The starting design is a 116-residue nanobody directed at a DUF4258 domain-containing protein from Gordonia.

Target sequence: MATRGFWIGEIRASDGVARKLRTKHNLSVEEVRAACVPNQYDRAGWEVDEVHGERLLVETHDAVGWIRVILQPIDVEDGIWQLRTAWRRM

Starting nanobody: QVQLVESGGGLVQPRGSLRLSCAASGFTFRGFPMSWYRQAPGKEREMVSTISLRGRRTNYSDSVKGRFTISRDNAKNTVYLHMNSLKPEDTAVYYCNAGGFKGVPWGQGTQVTVSS

Predicted complex (target, then binder):
């Protein structure tokens, strides 16, 4: 099992991603941040996407329900991540 | 064997101070961010504080910000939680954990009890 330390201290999002989440997933970047930062997730793990490289797959929740989040590293040591997508699940 | 051992808890008066320690073994401690969590009876375990690998960056929950300080000593494989201005609502079992390390067991924890 690959073991690589990480934590979620900050999530950054482009305007394009923010718009996608709102229009396609009915989810705001602020909701994602509130459910993950600081280090407030239920499960998370690394996976490698051959096209996009290393990504963190996060399962978390808020008062509404479960949220799944895909993050790409900006600075793993300082806990800084780029938001790629997120969606709600039951 | 991966092991995390918390210590330093006890009974303390309000506005008092305690220093918790978490000794780690069985993995490369300096490769992981470390966190303190706490769990009061009947409540979910909640994040208290996190410190990055080299200690350059720390985070605190709003409930402890300004009162608690996390630190680490990578030479001793130990993470600390310095708790000041303690309140009865800080009463809980305190646990440490390594961020991003799959399958690390929770330790036994250390009980902190703030009287009154």
């Amino acid at each position: 099992m690959a073991t690589r330390g990480f934590w979620i201290g900050e999530i950054r999002a482009s305007d394009g991603v923010a718009r996608k989440l709102r229009t396609k997933h009915n989810l705001s970047v602020e909701e994602v941040r509130a459910a993950c930062v600081p280090n407030q997730y239920d499960r998370a793990g690394w996976e490698v996407d051959e096209v996009h490289g290393e990504r963190l797959l996060v399962e978390t929740h808020d008062a509404v329900g479960w949220i799944r989040v895909i993050l790409q590293p900006i600075d793993v040591e300082d806990g800084i991540w780029q938001l790629r997508t997120a969606w709600r699940r039951m | 064997q991966v092991q995390l051992v918390e210590s330093g808890g006890g009974l303390v008066q309000p506005r008092g101070s305690l220093r918790l320690s978490c000794a780690a073994s069985g993995f490369t401690f300096r490769g992981f961010p470390m966190s303190w969590y706490r769990q009061a009876p009947g409540k979910e375990r909640e994040m208290v504080s996190t410190i990055s690998l080299r200690g350059r960056r720390t985070n605190y929950s709003d409930s402890v910000k300004g009162r608690f300080t996390i630190s680490r000593d990578n030479a001793k494989n130990t993470v600390y939680l310095h708790m000041n201005s303690l309140k009865p609502e800080d009463t809980a079992v305190y646990y440490c954990n390594a961020g991003g390390f799959k399958g690390v067991p929770w330790g036994q924890g250390t009980q902190v009890t703030v009287s009154s």

Residues are numbered sequentially along each chain, not by an antibody scheme. All structures are predicted, and each effect reflects a computed rating of the interface rather than a measurement.

The nanobody gathers Pro33, Thr50, Ser52, Arg57 and Asn59 around the target's Trp7. Its CDR1 and CDR3 loops lie along the target's N-terminal stretch from Thr3 to Phe6, while its Met47 and Ser35 meet target Pro38 and Asn39, respectively. CDR2 faces an acidic area, where Arg54, Arg56 and Arg57 form salt bridges with the target's Glu10, Glu77 and Asp78. Each variant is compared with its parent, the best design up to that point.

The first mutation, phenylalanine 101 to tyrosine, ranks lower than the starting design. In the parent, this CDR3 ring rests against the target's Thr3. Tyrosine adds only a hydroxyl, which may be costly to bury without a partner, but the variant has no reliable pose to confirm this.

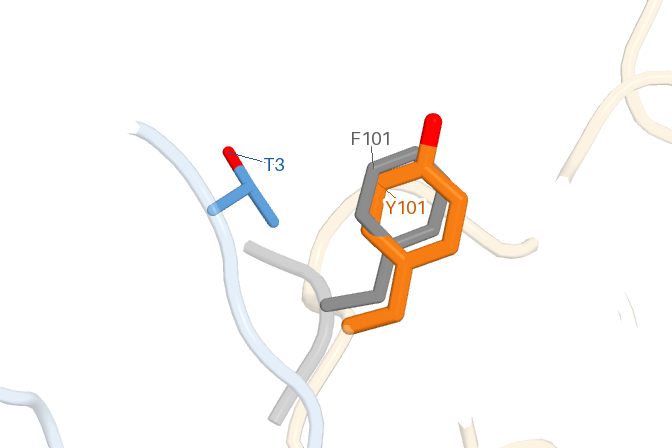
Phenylalanine 101 to tyrosine beside target Thr3, with the old side chain gray, the new one orange and target residues blue. The close-ups each come from a single predicted structure, whose polar contacts are dashed; the discussion ignores those that don't recur across predictions.

Changing arginine 57 to asparagine gives a poorer predicted binder. This CDR2 arginine lies against target Trp7 and Asp78, forms a salt bridge with Glu10 and hydrogen-bonds to the Asp78 backbone. The variant's placement is uncertain, but a short, neutral amide is unlikely to cover all those roles.

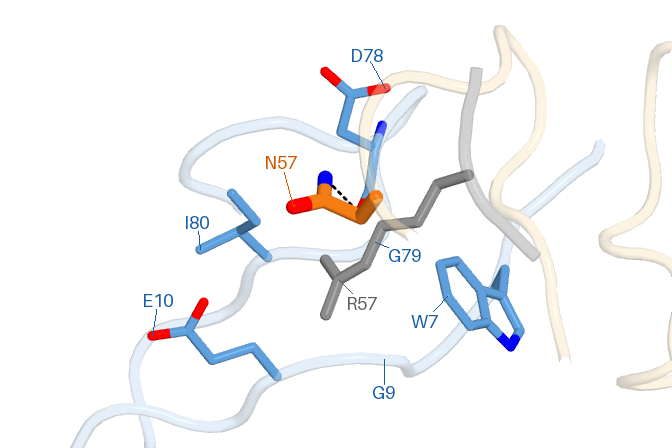
Arginine 57 to asparagine, with target Trp7, Glu10, Asp78 and Ile80.

With serine 35 to glycine, computed binding goes down. The CDR1 serine hydrogen-bonds to the target's Asn39, and glycine has no side chain to offer in its place. Extra backbone flexibility could also contribute, although no dependable structure emerges to separate these explanations.

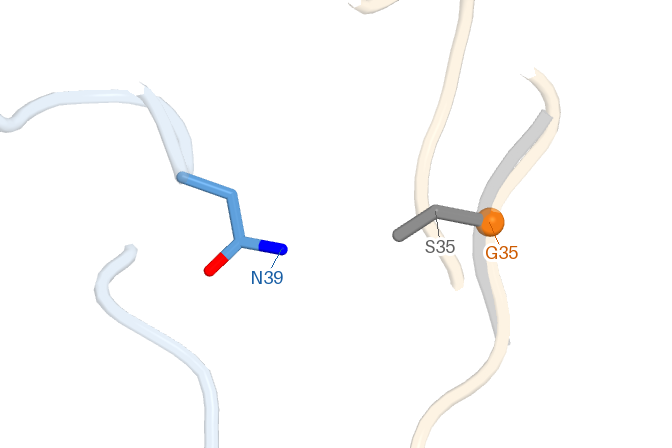
Serine 35 to glycine, laid onto the parent's pose near target Asn39.

The modelled interface deteriorates on mutating proline 33 to arginine. The compact CDR1 proline fits against target Gly5, Phe6 and Trp7. A long, charged side chain probably suits this stretch of backbone and aromatic rings poorly, and the variant cannot be placed with confidence.

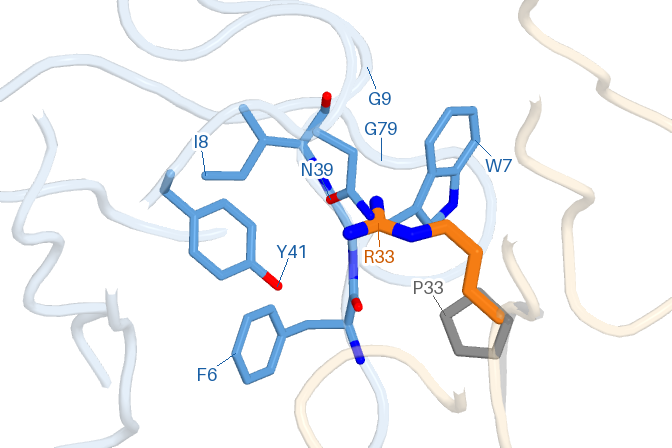
Proline 33 to arginine, overlaid on the parent's pose near target Phe6, Trp7 and Asn39.

Glycine 100 to asparagine weakens the modelled interaction. This CDR3 glycine only grazes the target's Arg4, Phe6 and Tyr41, and the variant's pose is unresolved, so contacts do not explain the result. The loop may need a backbone shape that glycine adopts more easily.

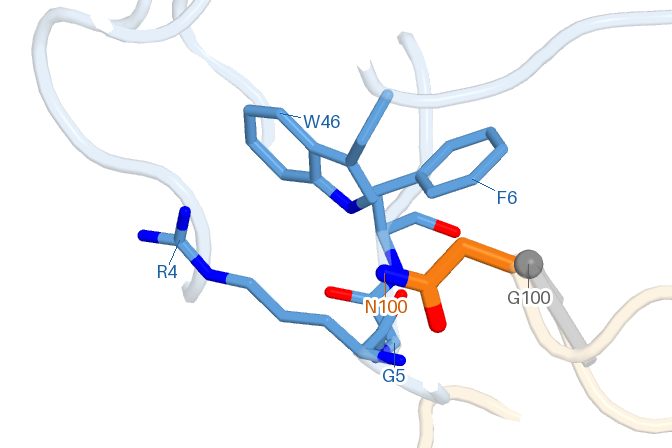
Glycine 100 to asparagine, superimposed on the parent's pose with target Arg4, Gly5, Phe6 and Trp46.

In CDR2, arginine 56 to histidine ranks lower. The arginine pairs with both Glu77 and Asp78 on a helical segment of the target. Histidine is shorter and mostly uncharged at neutral pH, so it plausibly loses that attraction, though its own contacts cannot be assigned reliably.

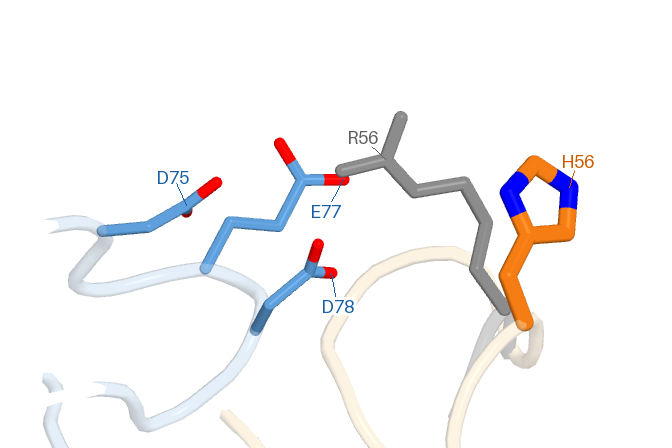
Arginine 56 to histidine, facing target Asp75, Glu77 and Asp78.

Replacing glycine 99 with histidine lowers computed binding. Here the CDR3 backbone hydrogen-bonds directly to the backbone of target Phe6. Such a bond brings the chains close, perhaps too close to admit a ring, but the prediction settles on no clear arrangement for the variant.

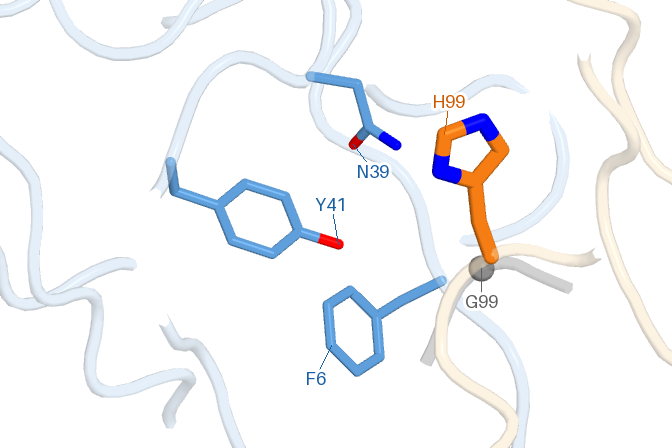
Glycine 99 to histidine, with target Phe6, Asn39 and Tyr41.

Phenylalanine 32 to tryptophan is a poorer predicted binder. The parent's CDR1 ring lies on the target's Thr3 and Gly5, whereas the variant's position is in doubt. Both side chains are aromatic, which suggests that size or shape matters here.

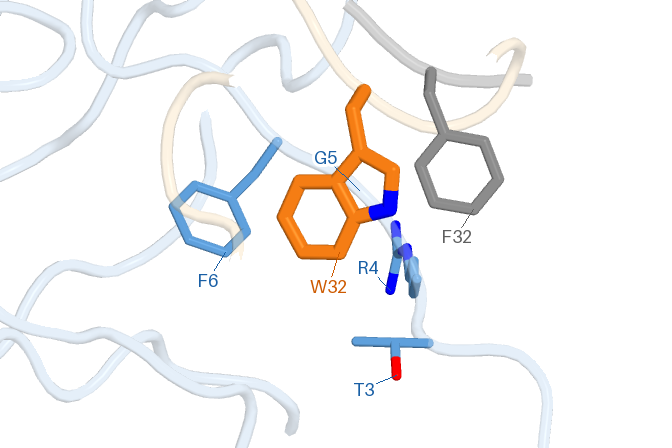
Phenylalanine 32 to tryptophan, along target Thr3 through Phe6.

With asparagine 59 to leucine, the modelled interface improves. The CDR2 asparagine touches target Trp7 and Pro38; leucine keeps both contacts and also reaches Gly9. The tryptophan and proline rings offer a largely nonpolar surface, which probably suits a hydrocarbon better than an amide that must shed water. This variant becomes the parent.

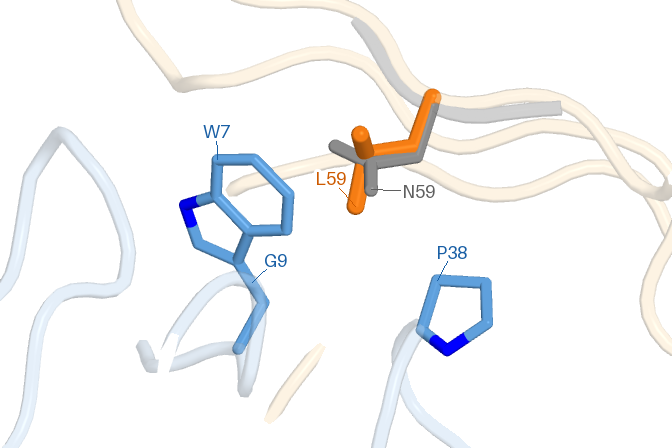
Asparagine 59 to leucine, beside target Trp7, Gly9 and Pro38.

Serine 35 to tyrosine ranks far below this new parent. A large ring replaces the small group that hydrogen-bonds to target Asn39, and no trustworthy pose results. Taken with the glycine variant, this suggests that the site prefers a small side chain to either a bulky one or none.

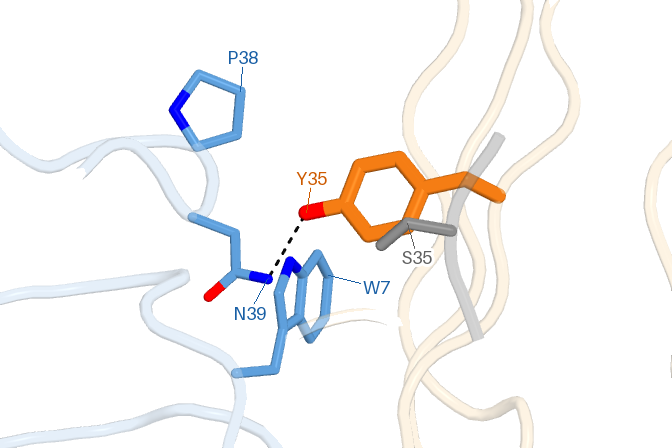
Serine 35 to tyrosine, with target Trp7, Pro38 and Asn39.

On mutating leucine 53 to serine, the modelled interaction gets stronger. Leucine merely leans on the target's Glu77, whereas serine hydrogen-bonds to it through both side chain and backbone. In the same CDR2 loop, Ser52 now touches Glu77 and the Arg54 backbone bonds to it; farther away, binder Phe101 gains contact with target Ala2. A small polar residue seems to let the loop close around the carboxylate. Ser53 is carried forward with Leu59.

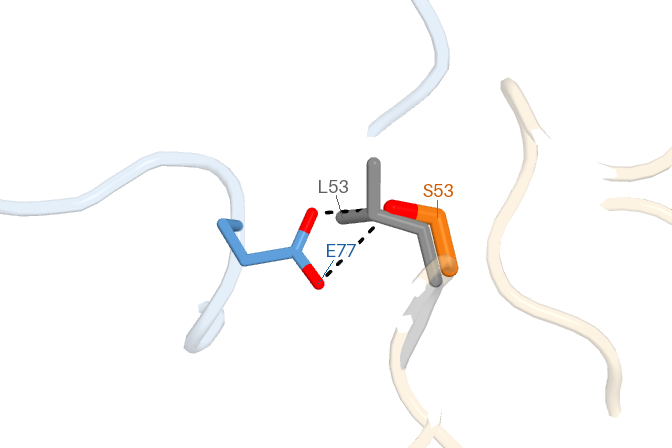
Leucine 53 to serine, next to target Glu77.

Next door, serine 52 to glutamate sends computed binding sharply down. The serine sits against target Trp7 and Glu77. The variant has no well-defined pose, but a negative charge so near the target's Glu77 and Asp78 would be expected to repel them.

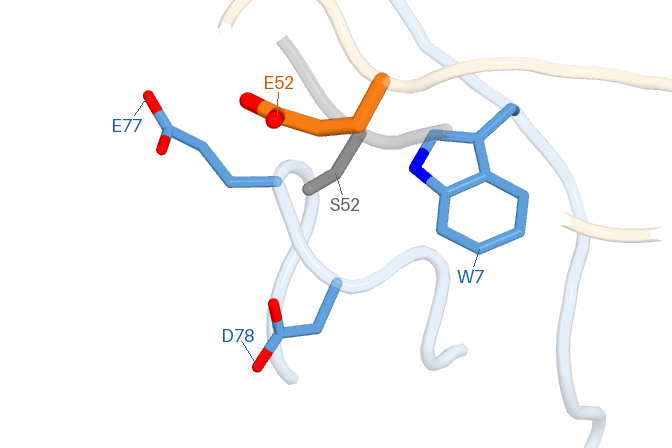
Serine 52 to glutamate, with target Trp7, Glu77 and Asp78.

Serine 52 to tyrosine makes a much poorer predicted binder. Tyrosine retains a hydroxyl but carries it at the far end of a rigid ring. The space that serine occupies by target Trp7 and Glu77 is probably too small for it, though the new geometry is uncertain.

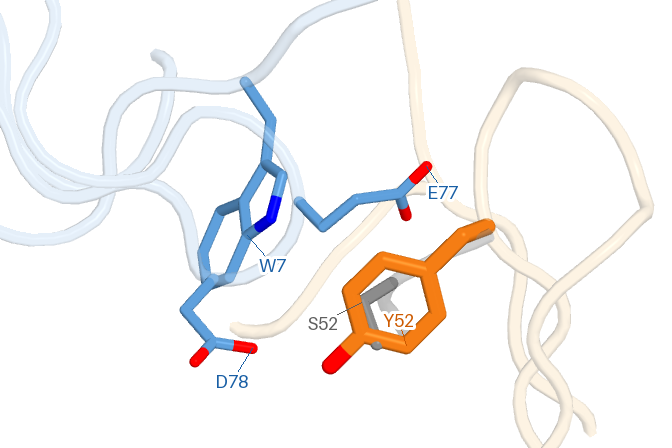
Serine 52 to tyrosine, near target Trp7, Glu77 and Asp78.

The variant carrying threonine 50 to histidine ranks lower. Either residue at this CDR2 position contacts the target's Trp7, but with histidine, binder Ser52 loses its own contact with Trp7 and Ser35 loses its hydrogen bond to target Asn39. The larger ring apparently keeps its place at its neighbours' expense, which shows why it pays to look beyond the mutated residue.

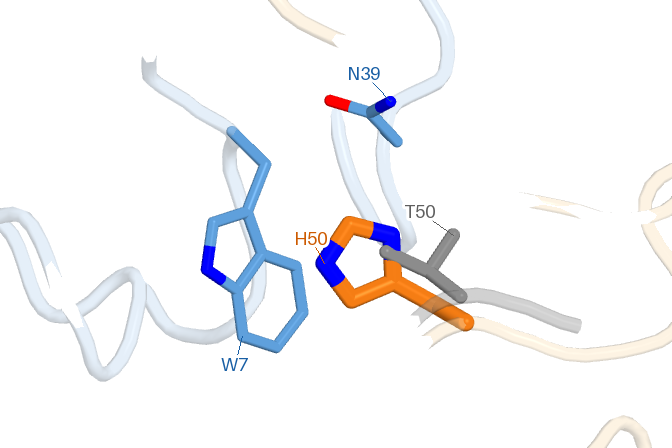
Threonine 50 to histidine, with target Trp7 and Asn39.

The modelled interface deteriorates markedly with serine 52 to leucine. The parent's contacts with target Trp7 and Glu77 give way to an unreliable pose. Leucine might suit the tryptophan alone, but its branched hydrocarbon likely crowds the nearby carboxylates while offering them no hydrogen bond.

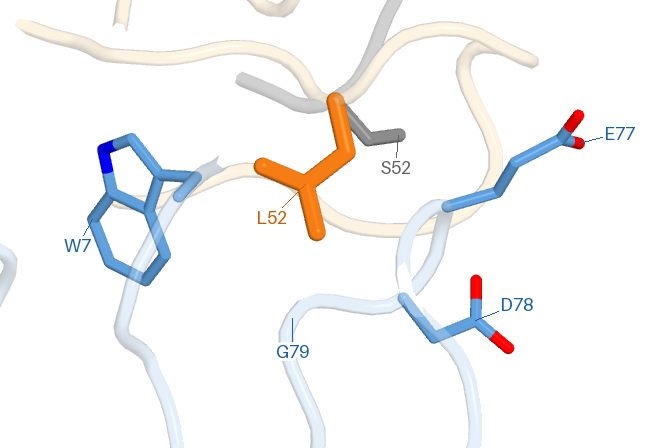
Serine 52 to leucine, among target Trp7, Glu77, Asp78 and Gly79.

Serine 52 to asparagine makes a much better predicted binder. Asparagine keeps the contacts with target Trp7 and Glu77 and adds hydrogen bonds to the Glu77 backbone and the side chains of Glu77 and Asp78. Elsewhere, binder Arg57 gains contact with target Ile80, while Ser35 loses its bond to target Asn39. Asparagine is close to leucine in size, so polarity is the likely difference: its amide donates hydrogen bonds without glutamate's charge or tyrosine's bulk. Asn52 joins Ser53 and Leu59 in the parent.

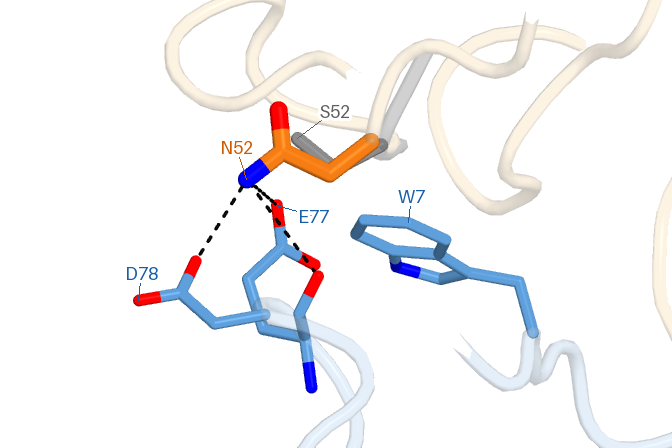
Serine 52 to asparagine, beside target Trp7, Glu77 and Asp78.

With arginine 57 to tryptophan, the modelled interaction gets far weaker. Arginine now touches target Trp7, Asp78 and Ile80 while retaining its Glu10 salt bridge and its bond to the Asp78 backbone. The variant cannot be positioned reliably. Since both a small and a large neutral replacement rank lower, arginine's combination of charge and flexible reach appears to matter.

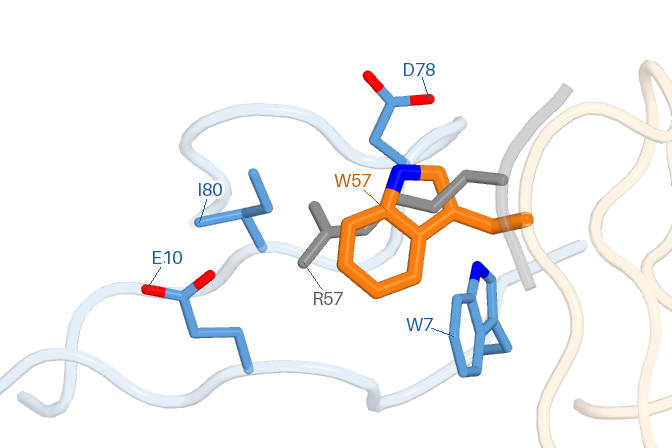
Arginine 57 to tryptophan, with target Trp7, Glu10, Asp78 and Ile80.

Computed binding falls steeply for proline 33 to isoleucine. Proline's fit against target Gly5, Phe6 and Trp7 has no clear counterpart in the variant, whose pose is doubtful. Neither charged arginine nor nonpolar isoleucine substitutes well, pointing to a need for proline's compact ring or its restraint on the backbone.

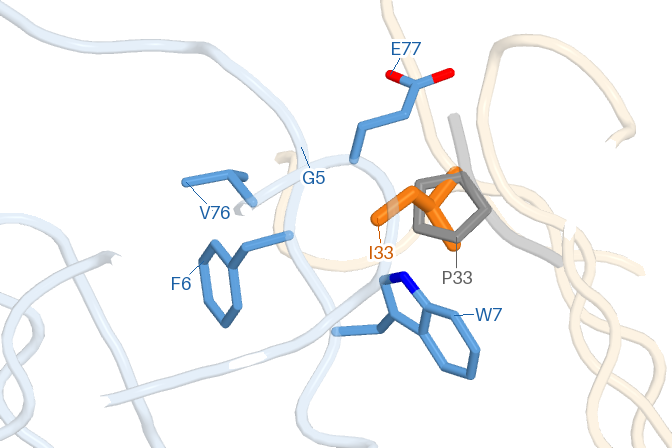
Proline 33 to isoleucine, near target Gly5, Phe6, Trp7 and Glu77.

Mutating asparagine 52 to glycine gives a variant that ranks lower than its parent. Glycine only brushes target Trp7 and Glu77, the amide's hydrogen bonds disappear, and binder Arg57 no longer reaches target Ile80. Avoiding bulk therefore seems to be only part of what this position needs, with hydrogen bonding supplying the rest.

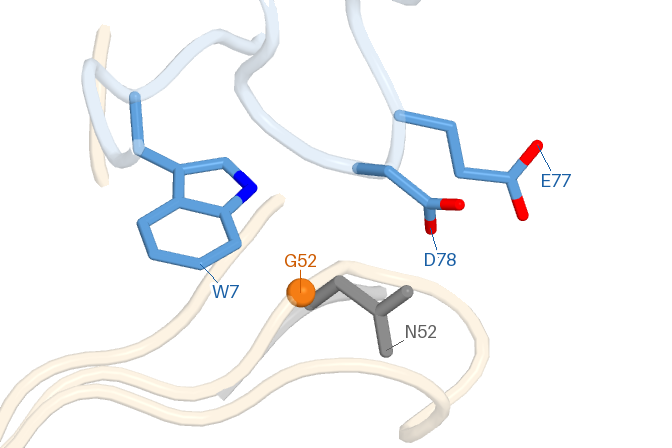
Asparagine 52 to glycine, with target Trp7, Glu77 and Asp78.

The best design overall combines asparagine 59 to leucine, leucine 53 to serine and serine 52 to asparagine. It ranks far higher than the starting nanobody, and its interface is predicted with moderate confidence.

Final nanobody: QVQLVESGGGLVQPRGSLRLSCAASGFTFRGFPMSWYRQAPGKEREMVSTINSRGRRTLYSDSVKGRFTISRDNAKNTVYLHMNSLKPEDTAVYYCNAGGFKGVPWGQGTQVTVSS

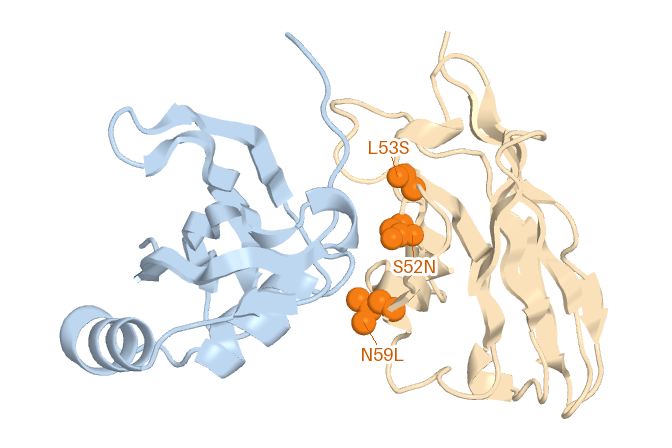
The whole final complex, with the target pale blue, the binder pale orange and side chains that differ from the start as orange spheres.

The predictions favor a binder that surrounds the target's Trp7 and offers hydrogen bonds to its Glu77 and Asp78. CDR2 does most of this work, with a compact neutral amide at position 52, a small hydroxyl-bearing residue at 53 and the backbone of Arg54 facing the acidic patch. Against Trp7, the preferred residues are a modestly sized threonine at 50, a nonpolar leucine at 59 and an arginine at 57, which also reaches target Glu10. Along the target's N-terminal stretch, the predictions favor keeping the binder's Phe32, Pro33, Gly99, Gly100 and Phe101. Binder Met47 and Lys102 touch target Pro38 and Met1, respectively, but are untested.

The binder's Ser35 and Arg56 outrank their tested replacements, yet neither retains its original contacts in the final model, so their roles are less certain. The changes to avoid, as far as the predictions go, are large rings at 35, 50 or 52, an acidic or bulky nonpolar side chain at 52, side chains on glycines 99 and 100, and the loss of Pro33 or Arg57.